# Designing a minibinder against a bacterial dUTP diphosphatase

The binder covered an exposed strand of a bacterial dUTP diphosphatase and a neighbouring patch near the enzyme's N-terminus. It was 76 residues long, and lay with a strand along the target's strand, a loop at one end of that pairing, and its second helix across the patch. All structures and effects described here came from prediction rather than measurement, and real binding may differ.

Target sequence: MPKYHHPGDVGMDMYAMETVTILPMGHHRFWHGFALEFPEGYGAIVMDKGSISKAGLHTMGGVFDAGFRGEYNTHLVNLSDKSYTFEEGDKVSQLVIMPVVVGELEETDKLSESARGEGGFGSTGKK

Starting binder: GRHDREYTAAEEKAAEKRIRKLRRLARRAARELRPKNPENVVRVVILVRDTEIPLELDFASPGLLRVLQELLDARR

Co-folded model of the target and the binder:
Amino acid sequence: MPKYHHPGDVGMDMYAMETVTILPMGHHRFWHGFALEFPEGYGAIVMDKGSISKAGLHTMGGVFDAGFRGEYNTHLVNLSDKSYTFEEGDKVSQLVIMPVVVGELEETDKLSESARGEGGFGSTGKK
Amino acid sequence: GRHDREYTAAEEKAAEKRIRKLRRLARRAARELRPKNPENVVRVVILVRDTEIPLELDFASPGLLRVLQELLDARR
């Protein structure tokens, strides 16, 4: 019995709630109509689907902390030279809730010997 | 202002019907996946127009993702 309609069984499919055309180099935020509260130590990650990335679209952002109480959403950019139309009900992404480790930062002059990994979320791509 | 839109009687009736369906599904899900441990609770709020439909599910349940997907499919 299939559970998520797709090979991404660990994720929840997320759908367009409206019909929209994204022009080349355009972008659109799809609001999905739900909010979550899950335990600390987990994060919710919006991930590309293969068919969408094959068409030249890409997610922007998409990391939701356990403390996020807003509406879940997918932000896509069209990196292709053609317009792409999503119709209401089309799959736009998937959401994966996964354990995450938040490490402790330790300054050292011997990274290979005494380094503790970043261990978590320090390196989101805001820069 | 969240909205500045008025709903027709037909749209309001359709929304009420969907909300009743989602509440029934949410109650069934909450019974099926009743949390056993307060540290393993996921709280979900489904948003339909101006209505919030909250539920609590067992975050550790192997059926969690299936049930969440069913609720979101019905919300669509």

Each mutant was compared with the parent sequence, meaning the best design up to that point. Changes were always in the binder, and target residues are identified as such.

## 1. Positions 45 and 47

With proline in place of Val45 and phenylalanine in place of Leu47, predicted binding went down sharply, and no reliable complex emerged. The original residues had formed backbone hydrogen bonds with target Ala35 and Gly33, respectively. Proline lacks an amide hydrogen and may have broken this strand pairing, although phenylalanine could also have disturbed the packing against target Gly33, Phe34 and Glu71.

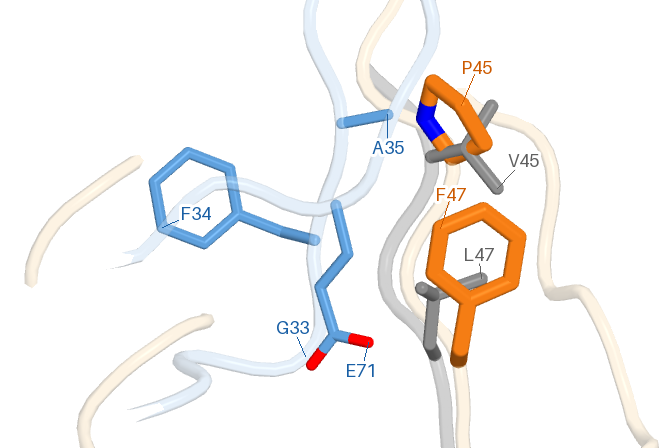
Pro45 and Phe47 with target Gly33, Phe34, Ala35 and Glu71; old side chains are gray, new ones orange and target residues blue. These views use one predicted model apiece and draw its polar contacts as dashes; the text follows the consensus of the predictions, so the two can differ.

## 2. Positions 59 and 62

After alanine in place of Phe59 and valine in place of Pro62, computed affinity was greatly reduced, and the binder's placement became uncertain. Phe59 had nestled against target Phe38, Pro39, Tyr42 and Ile97, a hydrophobic cluster that a methyl group could hardly cover. Pro62 had no lasting contact but may have shaped the loop.

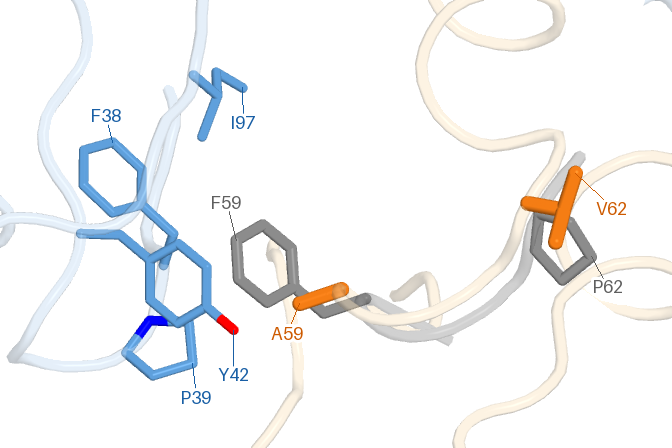
Ala59 and Val62 with target Phe38, Pro39, Tyr42 and Ile97.

## 3. Positions 46, 68 and 75

Aspartate in place of Ile46, phenylalanine in place of Leu68 and glutamine in place of Arg75 left the binder far less tightly bound in the prediction, with no dependable arrangement. Ile46 had only grazed the target, so a charge there may have harmed the binder's own fold. Leu68 had rested on target Met12, while Arg75 had lain against target Met17 and hydrogen-bonded to the backbone of target Gly33.

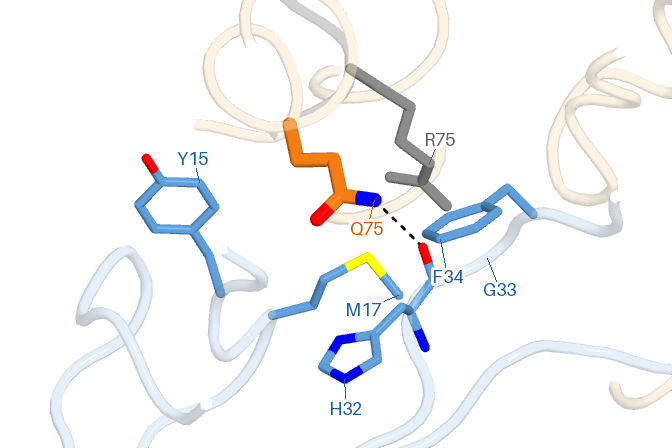
Gln75 with target Met17, His32 and Gly33.

## 4. Positions 43 and 65

Versus the parent sequence, the mutant with glycine in place of Arg43 and tryptophan in place of Leu65 was predicted to be much the weaker binder, and could not be placed with confidence. Glycine removed the side chain that had formed a salt bridge with target Glu37. Tryptophan may have been too bulky where leucine had met target Val10.

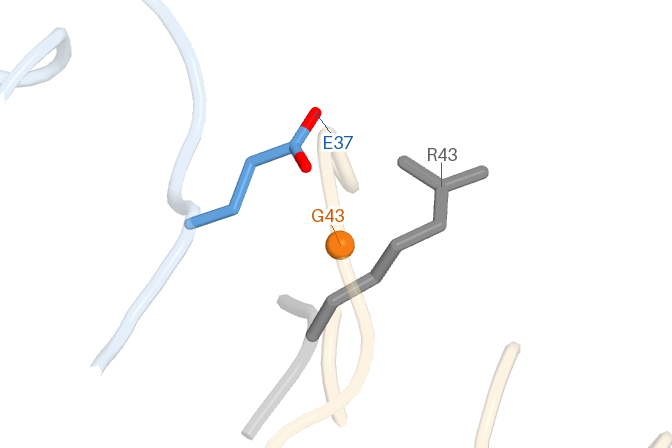
Gly43 with target Glu37.

## 5. Position 76

Under isoleucine in place of Arg76, the modelled interface became stronger. Isoleucine kept the contact with target Tyr15 and added target Gly89, suggesting that a compact nonpolar side chain suited this edge. Arg75 also gained a hydrogen bond to the backbone of target His32, while Leu47 lost contact with target Phe34. This mutant became the parent sequence.

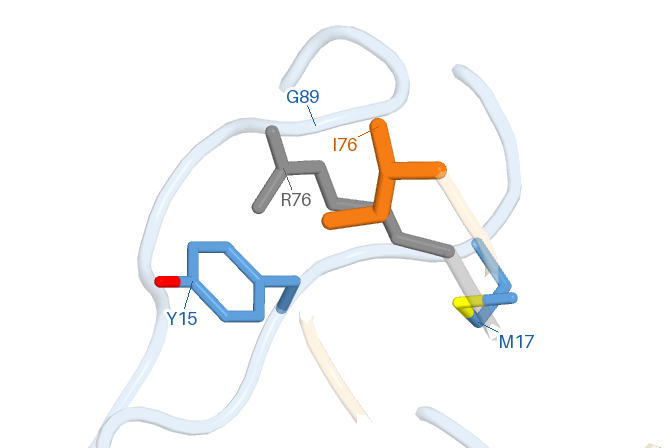
Ile76 with target Tyr15, Met17 and Gly89.

## 6. Positions 1, 73 and 76

Calculations indicated that methionine in place of Gly1, tryptophan in place of Asp73 and arginine in place of Ile76 together favored complex formation. Tryptophan gave up aspartate's hydrogen bond to target Tyr15 but still lay against that residue. Leu47 regained target Phe34, whereas Arg75 traded its hydrogen bonds to the target backbone for packing on target Gly33.

Position 76 had reverted, losing target Gly89, and the binder's Met1 made no persistent contact. Tryptophan's broad aromatic face was therefore the likeliest source of the gain, though it was not tested alone. All three changes were carried forward.

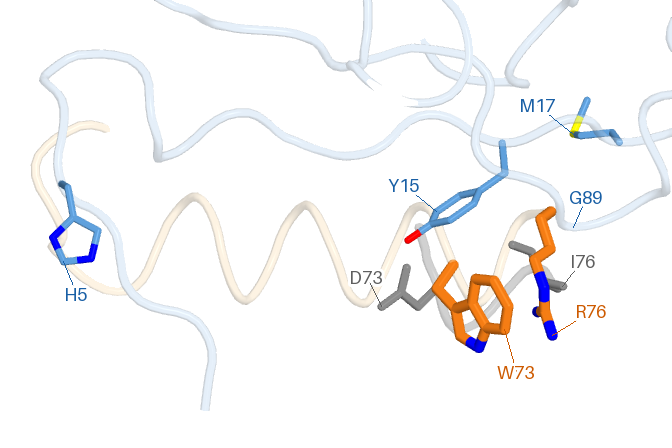
Trp73 and Arg76 with target His5, Tyr15, Met17 and Gly89.

## 7. Positions 3, 69 and 72

With glutamate in place of His3, threonine in place of Gln69 and serine in place of Leu72, expected binding fell steeply, leaving no credible complex. His3 had been outside the interface. Gln69 had packed on target Met12 and Asp13 and hydrogen-bonded to target Tyr15 and the Asp13 backbone, partners probably beyond threonine's reach. Serine offered little to replace Leu72's hydrophobic contact with target Met12 and Phe34.

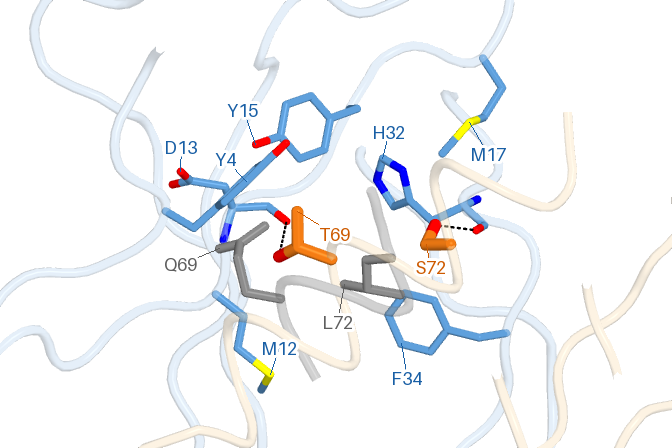
Thr69 and Ser72 with target Met12, Asp13, Tyr15 and Phe34.

## 8. Positions 3, 60 and 73

After tyrosine in place of His3, lysine in place of Ala60 and aspartate in place of Trp73, predicted affinity was reduced. Tyr3 merely brushed target Trp31, while Lys60 and Asp73 formed hydrogen bonds to target Tyr42 and Tyr15, respectively. The lost tryptophan packing on target Tyr15 may have outweighed both bonds, since exposed polar groups must compete with water.

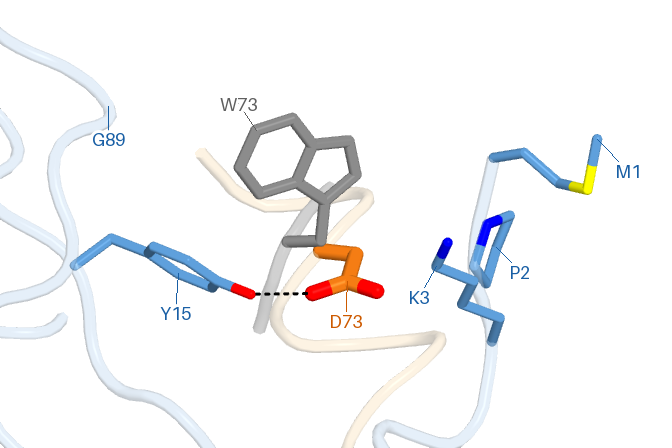
Asp73 with target Met1, Pro2 and Tyr15.

## 9. Positions 44 and 59

Glutamate in place of both Val44 and Phe59 left the binder holding the target far less tightly in the model, without a well-defined position. Valine had packed on target Leu36, and phenylalanine on the cluster around target Phe38. Burying carboxylates against these nonpolar surfaces would probably have been costly.

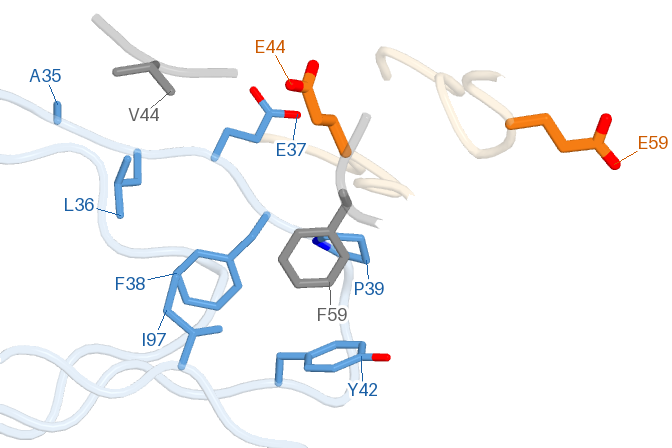
Glu44 and Glu59 with target Leu36, Phe38, Pro39, Tyr42 and Ile97.

## 10. Positions 43, 45 and 65

Against the parent sequence, the mutant with serine in place of Arg43, leucine in place of Val45 and tyrosine in place of Leu65 was computed to be a far weaker binder, and its docking was unresolved. Serine could not form the salt bridge with target Glu37. Leucine favors strands less than valine does, and tyrosine put another large ring where Leu65 had met target Val10. Any of these could have contributed.

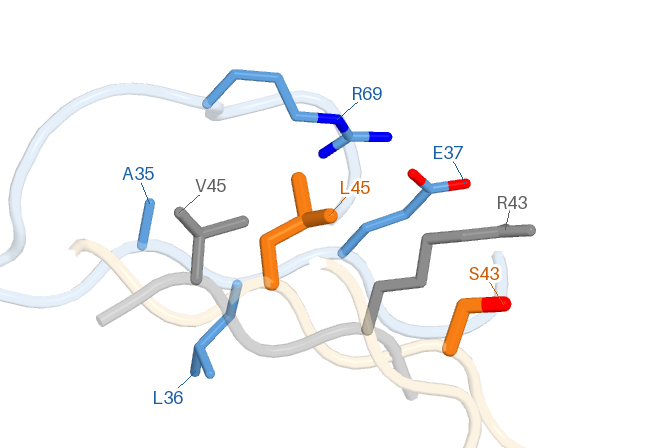
Ser43 and Leu45 with target Ala35, Leu36 and Glu37.

## 11. Positions 75 and 76

Under threonine in place of Arg75 and methionine in place of Arg76, the predicted interface became weaker. Arg75 had packed on target Met17 and Gly33, but the shorter threonine only skimmed target Met17 and His32. Gln69 also lost its hydrogen bond to target Tyr15. Met76 reached target Tyr15 and Gly89, as isoleucine had, so position 75 seemed the likelier cause.

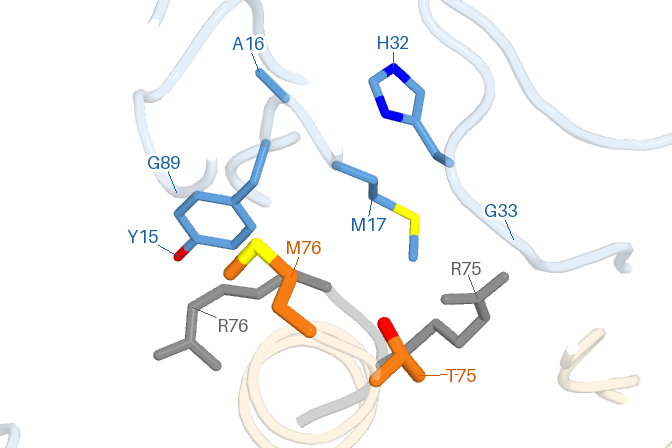
Thr75 and Met76 with target Tyr15, Met17, His32 and Gly89.

## 12. Positions 59 and 69

Calculations indicated that histidine in place of Phe59 and leucine in place of Gln69 strongly disfavored complex formation, and they gave no trustworthy structure. Histidine brought a smaller, more polar ring to the hydrophobic cluster. Leucine's side chain could not reproduce glutamine's hydrogen bonds to target Asp13 and Tyr15.

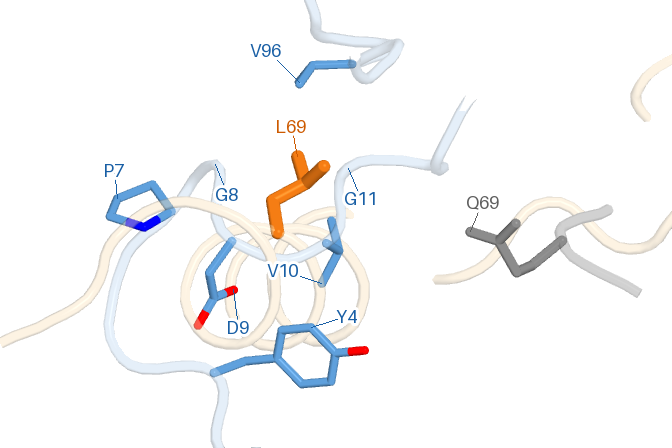
Leu69 with target Tyr4, Asp9, Val10 and Gly11.

## 13. Positions 42, 59 and 69

With methionine in place of Val42, tyrosine in place of Phe59 and lysine in place of Gln69, modelled binding dropped sharply, and the binder found no convincing placement. Val42 and Phe59 had both touched target Phe38, where a longer chain or an added hydroxyl may not have fitted. Lysine could donate hydrogen bonds but, unlike glutamine's amide, could not accept them.

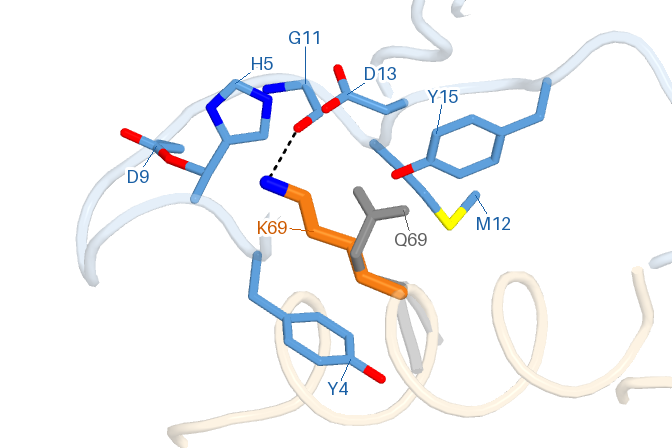
Lys69 with target Met12, Asp13 and Tyr15.

## 14. Positions 2, 42 and 76

After phenylalanine in place of Arg2, lysine in place of Val42 and valine in place of Arg76, expected affinity was much reduced, with no reliable binding mode. Arg2 had made no regular contact, and position 76, beside target Tyr15, had already accepted the similar isoleucine. Suspicion thus fell on lysine, which brought a charge to valine's nonpolar contact with target Phe38.

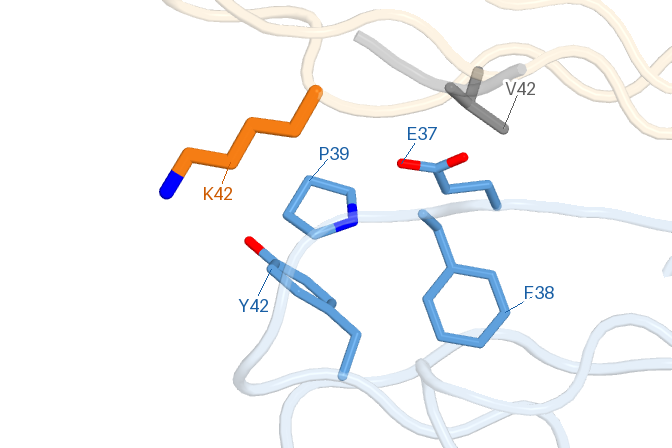
Lys42 with target Glu37, Phe38, Pro39 and Tyr42.

## 15. Positions 65, 75 and 76

Asparagine in place of Leu65, lysine in place of Arg75 and methionine in place of Arg76 left the binder predicted to bind far less tightly. Asn65 lost leucine's packing on target Val10 and only grazed target Gly11 and Met12. Lys75 kept target Met17 but lost target Gly33. Met76 moved from target Tyr15 to Met17 and Glu88, and Trp73 picked up target Gly89. The helix may have shifted once it lost a hydrophobic anchor.

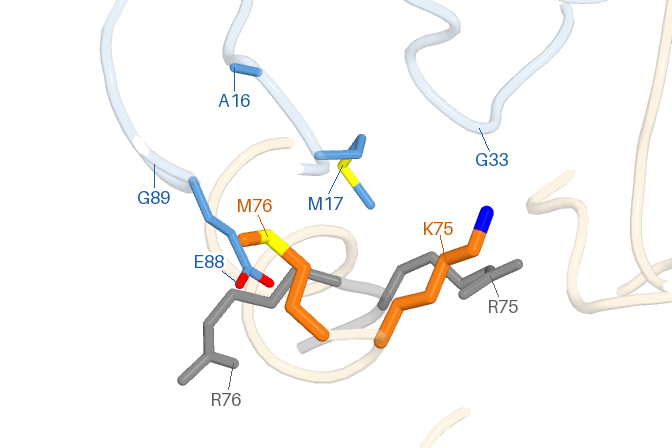
Lys75 and Met76 with target Met17, Gly33, Glu88 and Gly89.

## 16. Positions 42 and 60

Versus the parent sequence, the mutant with isoleucine in place of Val42 and lysine in place of Ala60 was predicted to be the stronger binder. Isoleucine kept the contact with target Phe38 using a slightly larger branched side chain. Lysine hydrogen-bonded to target Tyr42 where alanine had made no lasting contact, and the binder's Glu70 began to pack on target Tyr4. Lys60 had made the same bond in the unsuccessful mutant 8, so its own contribution remained unclear. Both changes were kept.

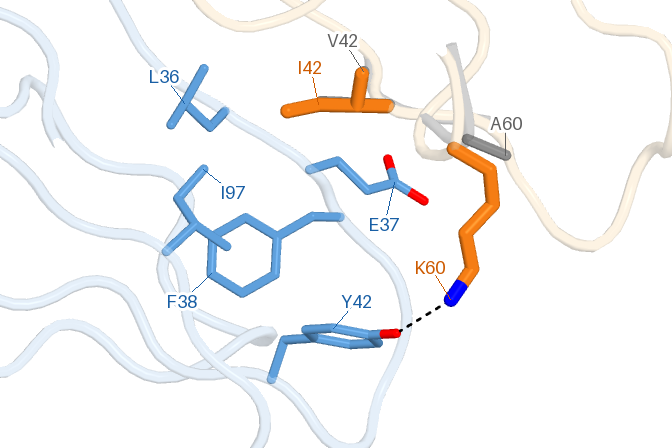
Ile42 and Lys60 with target Phe38, Tyr42 and Ile97.

## 17. Position 43

Under aspartate in place of Arg43, the computed interface became far weaker, and no well-supported complex remained. This lone change replaced the salt bridge to target Glu37 with a probable repulsion between like charges. Together with the glycine and serine mutants, it suggested that backbone pairing was not enough at this position.

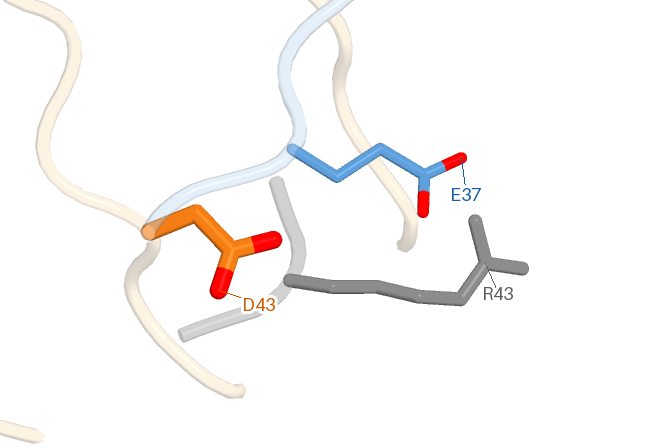
Asp43 with target Glu37.

## What the predictions favor

Mutant 16 was the best design overall and was predicted to bind far better than the start, through a confidently modelled interface. It carried Met1, Ile42, Lys60 and Trp73 as its changes.

Final binder: MRHDREYTAAEEKAAEKRIRKLRRLARRAARELRPKNPENVIRVVILVRDTEIPLELDFKSPGLLRVLQELLWARR

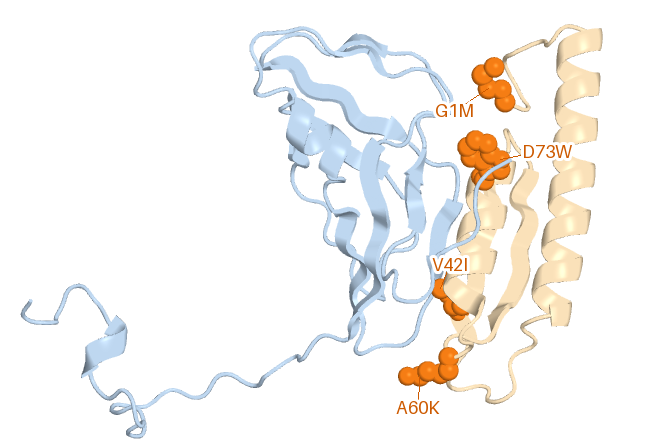
The whole final complex, with the target pale blue, the binder pale orange and the side chains that differ from the start as orange spheres.

The predictions favored a binder strand paired with target Gly33, Ala35 and Glu37, with arginine at position 43 opposite the glutamate. Branched nonpolar residues suited binder positions 42, 44, 45 and 47. In the loop, phenylalanine at 59 covered target Phe38, Pro39, Tyr42 and Ile97, and lysine at 60 could reach target Tyr42.

Along the helix, they favored leucines at 65, 68 and 72 over target Val10, Met12 and Phe34, and glutamine at 69 for hydrogen bonds to target Asp13 and Tyr15. Tryptophan at 73 finally covered target Met1, Pro2 and Tyr15, while arginine at 75 lay along target Met17 and Gly33. Position 76 accepted either arginine or isoleucine.

An acid opposite target Glu37 was the clearest thing to avoid. On the weaker evidence of combined changes, the predictions also disfavored proline in the paired strand, charges against hydrophobic patches, aromatic rings at the leucine positions, and replacements for the binder's Phe59, Gln69 or Arg75.